# Mutations at the interface between a nanobody and an HPt domain protein

The target was a Campylobacterota protein containing a histidine phosphotransfer (HPt) domain. Its site was a largely helical surface, approached by a 120-residue nanobody.

Target sequence: MGTLMKESLDIAAEKFKSFGFNEEQINQLLATGKRDLEQEIEKLKTLLAEDSFNHEKINQSLHAIKGLLYNLGNNEAGDIMAELKNNQDSSEQINKIKKTLNL

Starting nanobody: QWQLVESGGGLVQAGGSLRLSCTASGFTFSTDLVAWYRQTAGNEREWVAFIDENGGTGYAKSVKGRFTISRDNAKNTVYLQMNSLKPEDTAVYYCATLDMRSRDPNAHHWGQGTPVTVSS

Predicted structure:
């Protein structure tokens, strides 16, 4: 949870700095990225708290989280989300999502 | 080979408007962060605006409320609408792209610039 967010924002900040963005620009970009990723993770938490799982919506949420992680430059975490999305064993998928996101 | 081309610059009177375009060919930037910069002779390049991959925008204080950045991914183009132009806005305007998704640390492109002159 906090480790994924911190890792992703640190990666993004470092890449923005290497590109030559100034502090004002970086702060605005990080705030947007943090908000979007938090919102998608909260959406996924809600889906996982339901009595029966809507796997189509869960996969849509994993797809969205994957994209947000890639946009922050966290390719390794994005790749993990892609593997979770492609898992065909629904029970194993849910358990791995909870473990990966510390839910 | 890729090209990133700015257009729409020129001479305009103070208070007027210009619309700059930044178009990519030979690559796509639909998932890229795009930013505008400007530079006057003898000075460092100044950040003007950005538009991120999801359409989120940011502006330098000096242009906020006067300039609007937008993107049209179908045309592989980003626009900078510049209103209420002042002589202080006179500069060469550059666009730049950054692919945050790329594993290549050099996945960025700069245009050659389009000059804008705002006369009093």
């Amino acid at each position: 949870m906090g480790t994924l967010m911190k890792e992703s924002l640190d990666i993004a900040a470092e890449k923005f700095k290497s590109f030559g963005f100034n502090e004002e620009q970086i702060n605005q970009l990080l705030a947007t990225g943090k908000r979007d990723l938090e919102q998608e993770i909260e959406k996924l938490k809600t889906l996982l708290a339901e009595d029966s799982f809507n796997h189509e919506k869960i996969n849509q949420s994993l797809h969205a989280i994957k994209g947000l992680l890639y946009n922050l430059g966290n390719n390794e975490a994005g790749d993990i989300m892609a593997e979770l999305k492609n898992n065909q064993d629904s029970s194993e998928q849910i358990n791995k999502i909870k473990k990966t996101l510390n839910l | 080979q890729w090209q990133l081309v700015e257009s729409g610059g020129g001479l305009v009177q103070a208070g007027g408007s210009l619309r700059l375009s930044c178009t990519a060919s030979g690559f796509t930037f639909s998932t890229d962060l795009v930013a505008w910069y400007r530079q006057t002779a003898g000075n460092e390049r100044e950040w003007v605006a950005f538009i991120d991959e999801n359409g989120g925008t940011g502006y330098a204080k000096s242009v906020k409320g006067r300039f609007t950045i937008s993107r049209d991914n179908a045309k592989n183009t980003v626009y900078l609408q510049m209103n209420s132009l002042k002589p202080e806005d006179t500069a060469v305007y550059y666009c730049a792209t950054l692919d945050m998704r790329s594993r290549d640390p050099n996945a960025h492109h700069w245009g050659q610039g389009t000059p804008v002159t705002v006369s009093s």

All structures and binding effects described here were computed, not measured. Numbering runs sequentially along each chain rather than by an antibody scheme, and residues belong to the nanobody unless assigned to the target.

Initially, CDR1, CDR2 and the framework lay against target Phe21, Gln25 and Leu29, while CDR3 reached target Lys15, Phe19, Asn71 and Asp79. Each design was built from and compared with the best so far, called the reference.

## Leu33 to His and Arg101 to Lys

This variant looked like a worse binder than the starting reference in the prediction. Leu33 had rested against target Phe21 and Leu29, and Arg101 had touched target Tyr70 and hydrogen-bonded to target Asn71. No reliable pose emerged to show which mutation mattered.

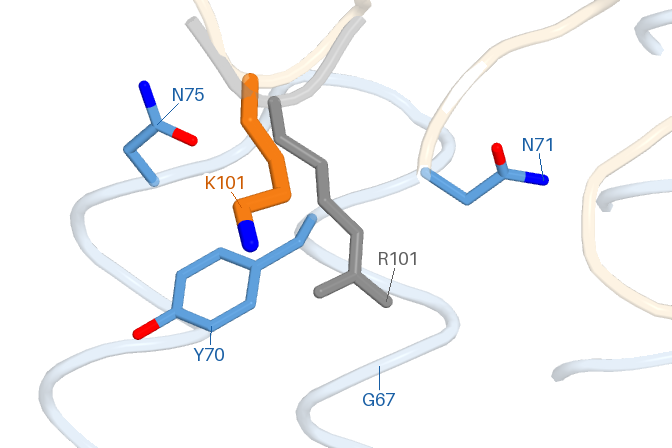
Arg101 to Lys beside target Tyr70 and Asn71, with the old side chain gray, the new one orange and target residues blue. Dashes in these pictures mark polar contacts in a single prediction; the description keeps to bonds found in a majority of the models.

## Asn54 to Gln and Gly55 to Tyr

In the model, these CDR2 mutations appeared to leave the nanobody far better at binding. Asn54 had only grazed the surface, whereas the longer glutamine hydrogen-bonded to target Asp36 and Asn71. Gly55 had made no lasting contact, but tyrosine lay against target Phe16, Leu29 and Thr32 and bonded to the backbone of target Asn71. Both plausibly contributed, and the design became the reference.

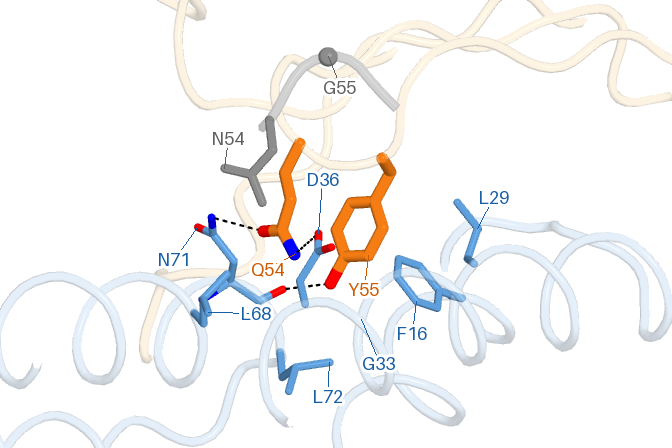
Asn54 to Gln and Gly55 to Tyr beside target Phe16, Leu29, Asp36 and Asn71.

## Leu33 to His, Gln54 to Leu and Ser102 to Ile

These mutations seemed to diminish predicted affinity sharply, and the nanobody could not be placed with confidence. Leucine cannot reproduce the side-chain hydrogen bonds of Gln54, and polar histidine may have suited target Phe19 and Phe21 poorly.

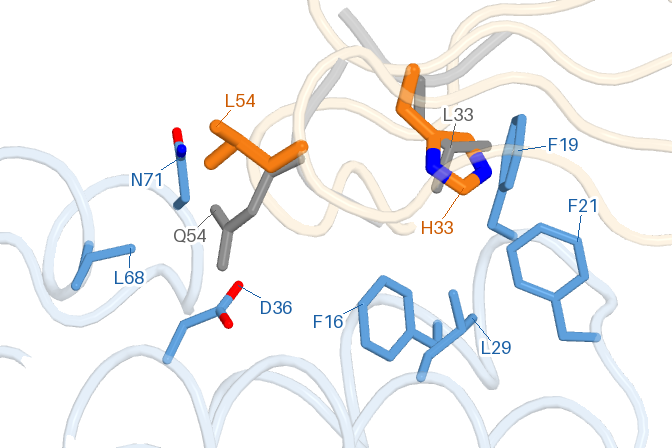
Gln54 to Leu and Leu33 to His, laid onto the reference pose, with target Phe19, Phe21 and Asp36.

## Phe29 to Ile, Thr57 to Ile and His108 to Gln

This variant showed improved computed binding. In CDR3, His108 had leaned on target Ser18 and Phe19; glutamine kept the latter contact and hydrogen-bonded to the serine's side chain and backbone. Framework Trp110 also reached target Phe19. Positions 29 and 57 made no stable target contact before or after, so Gln108 was the likeliest contributor, though it was not tested alone. All three mutations entered the reference.

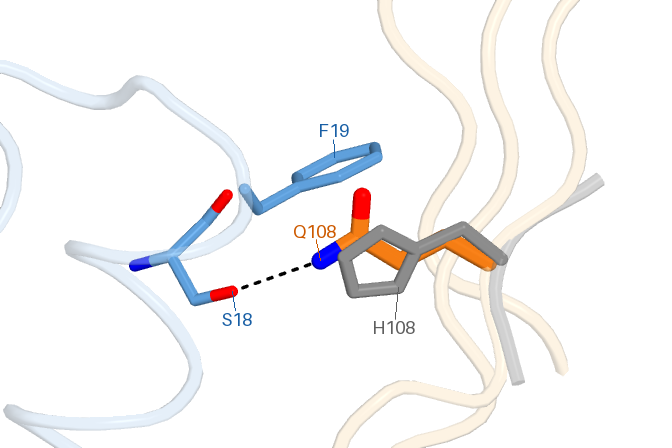
His108 to Gln beside target Ser18 and Phe19.

## Val34 to Ala and Tyr55 to Leu

Benchmarked against the reference, this design ranked lower for predicted binding. Leu55 still touched target Phe16 and Leu29 but lost target Thr32 and the bond to target Asn71, suggesting that hydrophobic contact alone was insufficient. Position 34 stayed off the interface, although an indirect effect was possible.

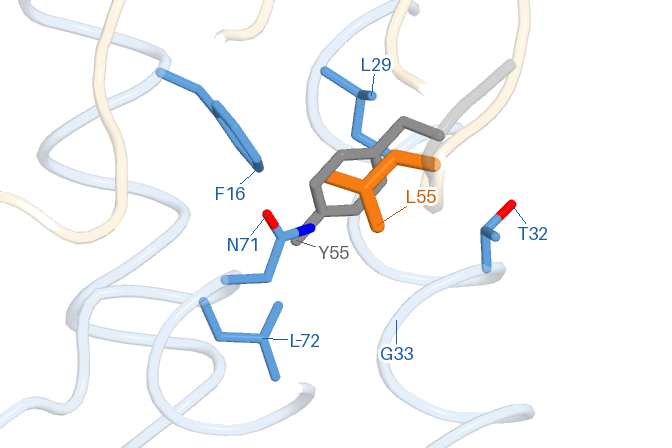
Tyr55 to Leu among target Phe16, Leu29, Thr32 and Asn71.

## Leu98 to Ile, Arg101 to Ser and Arg103 to Gln

As modelled, this CDR3 variant looked like a far worse binder. Ile98 stayed on target Phe19, but Ser101 gave up target Tyr70 and Asn75. Neutral Gln103 replaced the salt bridge to target Asp79 with a hydrogen bond. The arginines' reach and charge may both have been missed.

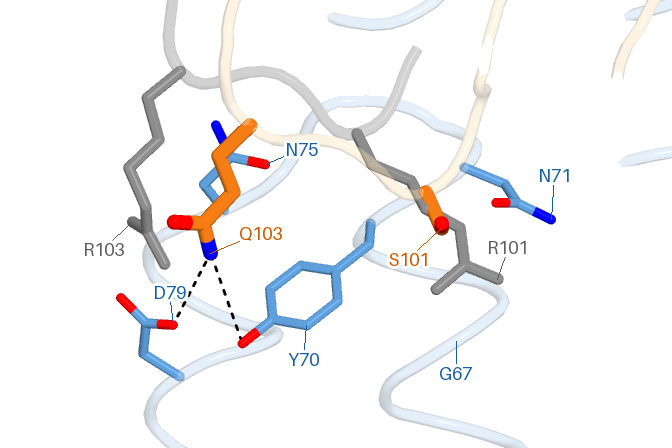
Arg103 to Gln and Arg101 to Ser beside target Tyr70, Asn71 and Asp79.

## Tyr55 to Phe, Arg103 to Thr and Asn106 to Thr

In the model, these mutations appeared to weaken binding. Phe55 preserved the ring contacts but lacked the hydroxyl to bond with target Asn71, while Thr103 lost the salt bridge to target Asp79. Either loss could have been responsible; position 106 held no steady contact.

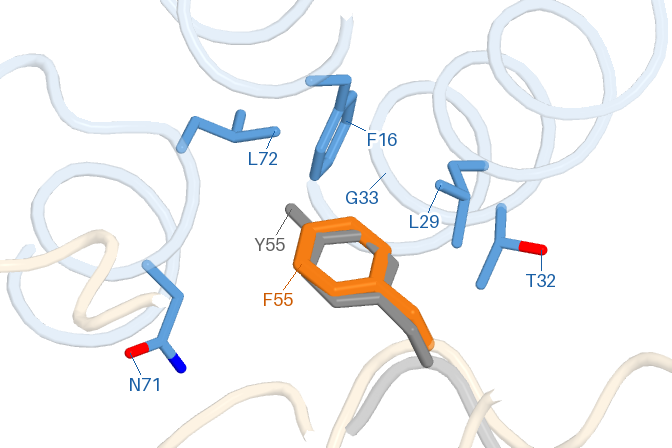
Tyr55 to Phe among target Phe16, Leu29 and Asn71.

## Tyr55 to Thr and Ser102 to Asn

This pair seemed to reduce expected affinity greatly and yielded no dependable pose. Threonine was probably too short to span target Phe16, Leu29 and Asn71 as tyrosine had. Replacing Ser102, whose backbone had bonded to target Lys15, may also have mattered.

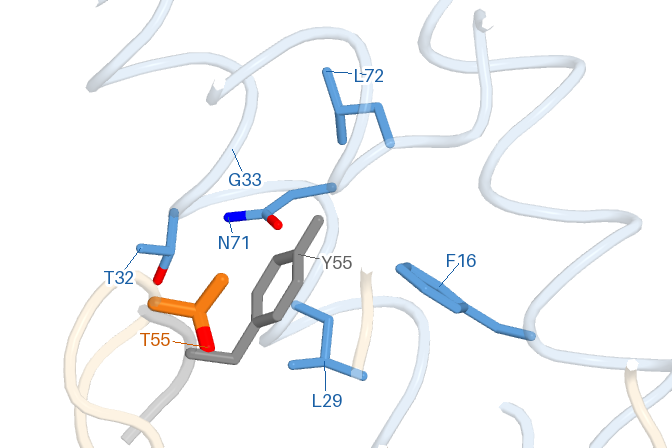
Tyr55 to Thr with target Phe16, Leu29 and Thr32.

## Met100 to Asp and Arg101 to Tyr

This variant showed greatly reduced binding in the calculation. Met100 had nestled among target Ala12, Lys15, Phe16, Asn71 and Leu72, whereas aspartate merely brushed target Tyr70 and Asn71, consistent with the cost of burying a charge. Tyr101 retained only target Tyr70 and lost the arginine's hydrogen bonds.

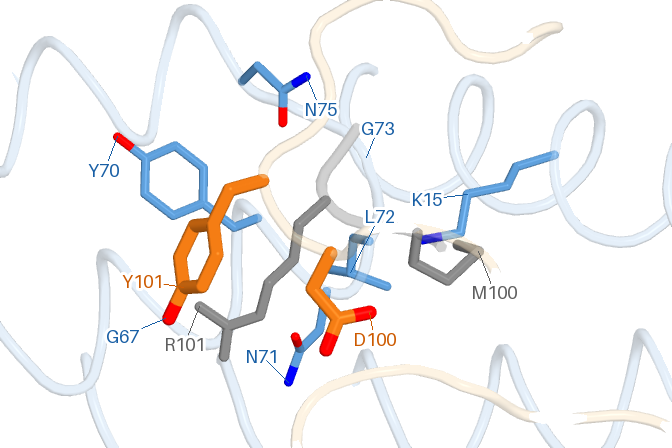
Met100 to Asp and Arg101 to Tyr near target Lys15, Tyr70 and Leu72.

## Gln54 to Asn, Tyr55 to Leu and Gln108 to His

Against the reference, this design ranked far lower for predicted binding. Asn54 lost the hydrogen bond to target Asp36, Leu55 that to target Asn71, and His108 those to target Ser18. A new backbone bond from Leu55 to target Thr32 apparently did not compensate.

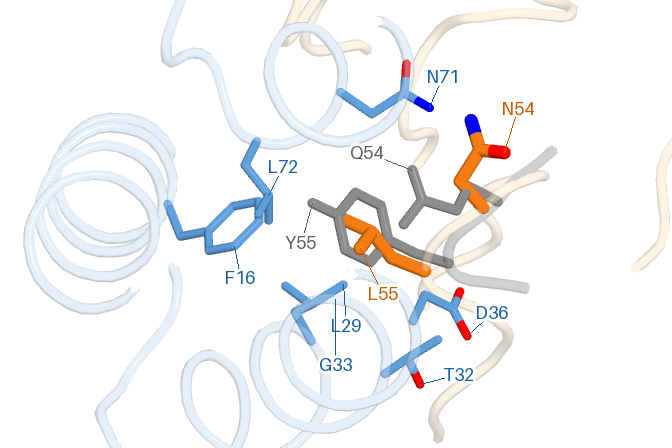
Tyr55 to Leu and Gln54 to Asn near target Thr32, Asp36 and Asn71.

## Gln54 to Tyr and Tyr55 to Leu

The modelled variant looked like a worse binder than the reference. Tyr54 touched target Asn71, and Leu55 touched target Phe16 and Leu29, but the hydrogen bonds from both positions disappeared. Their loss offered a plausible explanation.

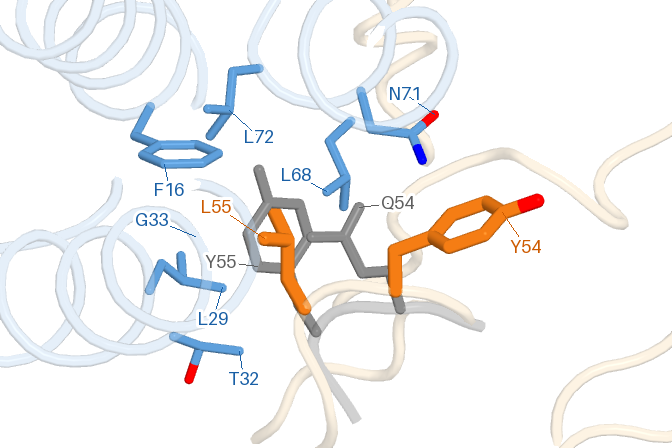
Tyr55 to Leu and Gln54 to Tyr near target Phe16, Leu29 and Asn71.

## Leu98 to Val and Arg101 to Ser

In the model, these mutations appeared to leave binding far poorer. Val98 still met target Phe19, but Ser101 disengaged. The pose shifted, and Ala35 and Ala96 lost contact with target Phe19, suggesting that the shorter side chains had unsettled the wider interface.

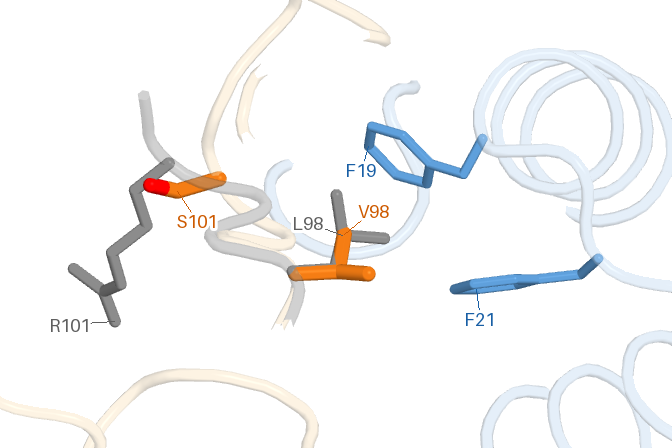
Arg101 to Ser and Leu98 to Val, with the reference laid onto the new pose, near target Phe19 and Phe21.

## Arg101 to Phe, Ser102 to Tyr and Asp104 to Leu

These mutations seemed to lower predicted affinity steeply. Phe101 met target Phe19 instead of target Tyr70 and Asn71, and positions 100 and 102 lost their backbone bonds to target Lys15. Position 104 remained unengaged. The new side chains probably rearranged CDR3.

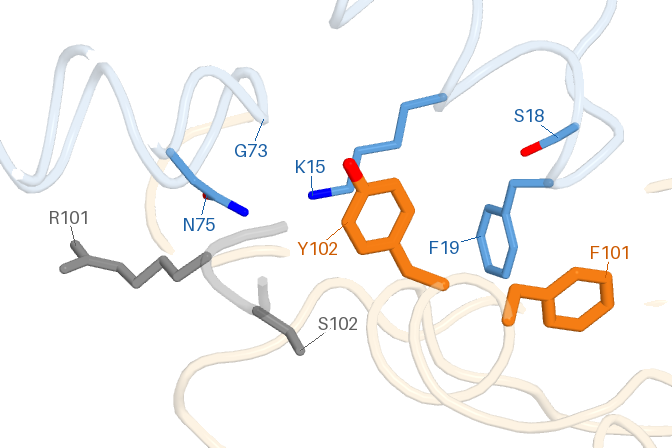
Arg101 to Phe and Ser102 to Tyr, with the reference laid onto the new pose, near target Lys15 and Phe19.

## Phe50 to Tyr and Gln54 to Tyr

This variant showed essentially unchanged computed binding and was not carried forward. Tyr50 kept the contacts with target Phe21, Gln25 and Leu29. With Tyr55 still beside it, Tyr54 hydrogen-bonded to target Asp36 as glutamine had, suggesting that the bond mattered more than the residue supplying it.

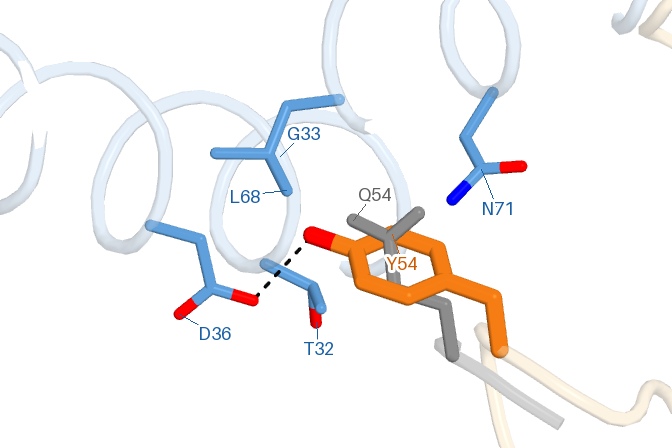
Gln54 to Tyr among target Thr32, Asp36, Leu68 and Asn71.

## Arg101 to Tyr, Arg103 to Tyr and Asn106 to Asp

Compared with the reference, this design ranked far lower for modelled binding. Tyr101 bonded to target Asn71 but lost target Tyr70 and Asn75, and Tyr103 could not form the salt bridge to target Asp79. Asp106 made no lasting contact but added negative charge to the loop.

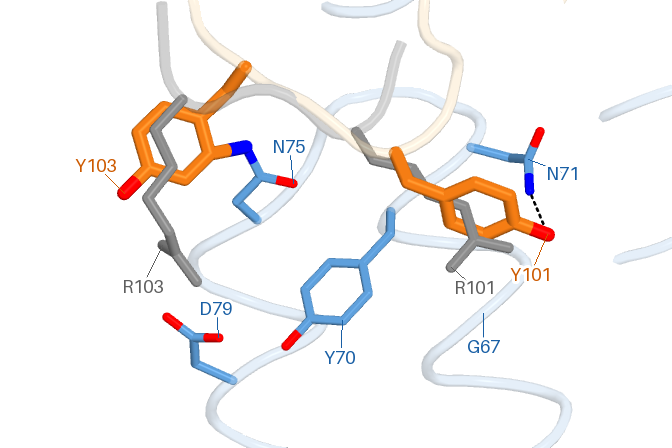
Arg101 to Tyr and Arg103 to Tyr beside target Asn71, Asn75 and Asp79.

## Arg101 to Trp, Ser102 to Tyr and Arg103 to Asp

In the prediction, this variant looked like a much worse binder. Trp101 only skimmed target Asn71, and Asp103 left the interface, perhaps repelled by target Asp79. Tyr102 bonded to that aspartate instead, but the backbone bonds to target Lys15 were lost.

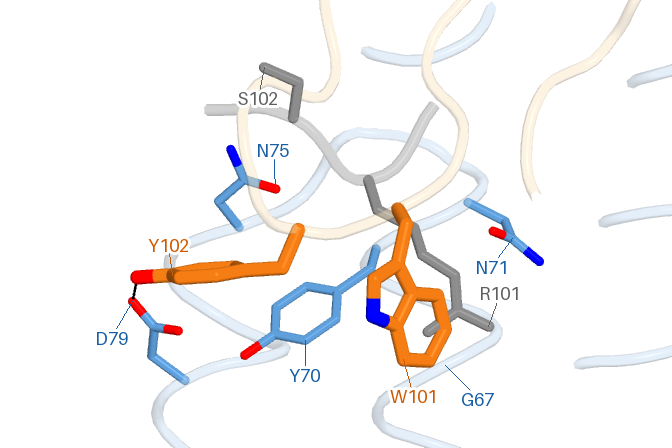
Ser102 to Tyr and Arg101 to Trp, with the reference laid onto the new pose, near target Tyr70, Asn71 and Asp79.

## Leu33 to His and Ser102 to Arg

In the model, this pair appeared to impair binding severely. Leu33 had lain against target Phe19 and Phe21, and Ser102 had bonded to target Lys15. Like every design containing His33, this one lacked a credible pose, which implicated the histidine without isolating it.

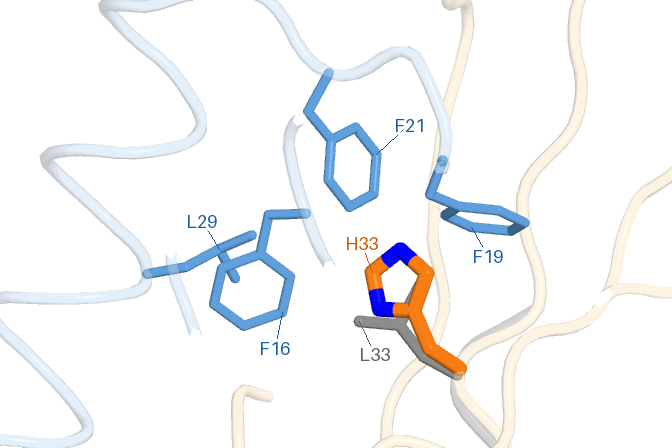
Leu33 to His, laid onto the reference pose, with target Phe19 and Phe21.

## The resulting design

The best design combined Phe29 to Ile, Asn54 to Gln, Gly55 to Tyr, Thr57 to Ile and His108 to Gln. It was predicted to bind far better than the starting nanobody, with a confidently modelled interface.

Final sequence: QWQLVESGGGLVQAGGSLRLSCTASGFTISTDLVAWYRQTAGNEREWVAFIDEQYGIGYAKSVKGRFTISRDNAKNTVYLQMNSLKPEDTAVYYCATLDMRSRDPNAQHWGQGTPVTVSS

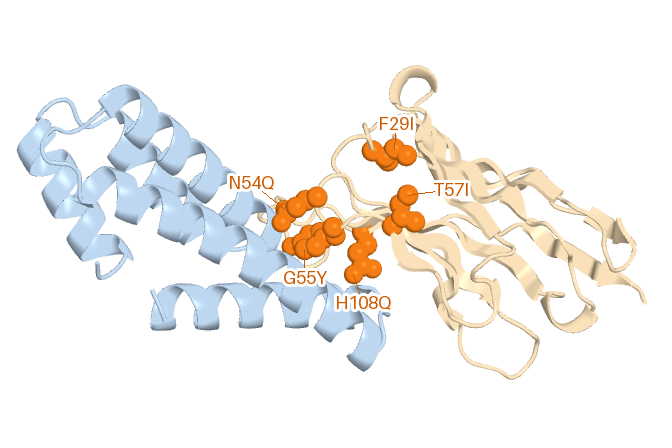
The final complex, with the target pale blue, the nanobody pale orange and side chains differing from the start as orange spheres.

Because mutations were always combined, preferences at single positions remained inferences. The predictions favored nonpolar cover for target Phe16, Phe19, Phe21 and Leu29, supplied by Leu33, Phe50, Tyr55, Leu98 and Met100 with help from the framework. Around this patch they favored polar groups with sufficient reach: the hydroxyl of Tyr55 for target Asn71, glutamine or tyrosine at 54 for target Asp36, and glutamine at 108 for target Ser18. In CDR3 they also favored arginine at 101 along target Tyr70 and Asn71, a small serine at 102 by target Lys15, and arginine at 103 opposite target Asp79. They argued against histidine at 33, aspartate at 100, larger residues at 102, and replacing Tyr55 or either arginine.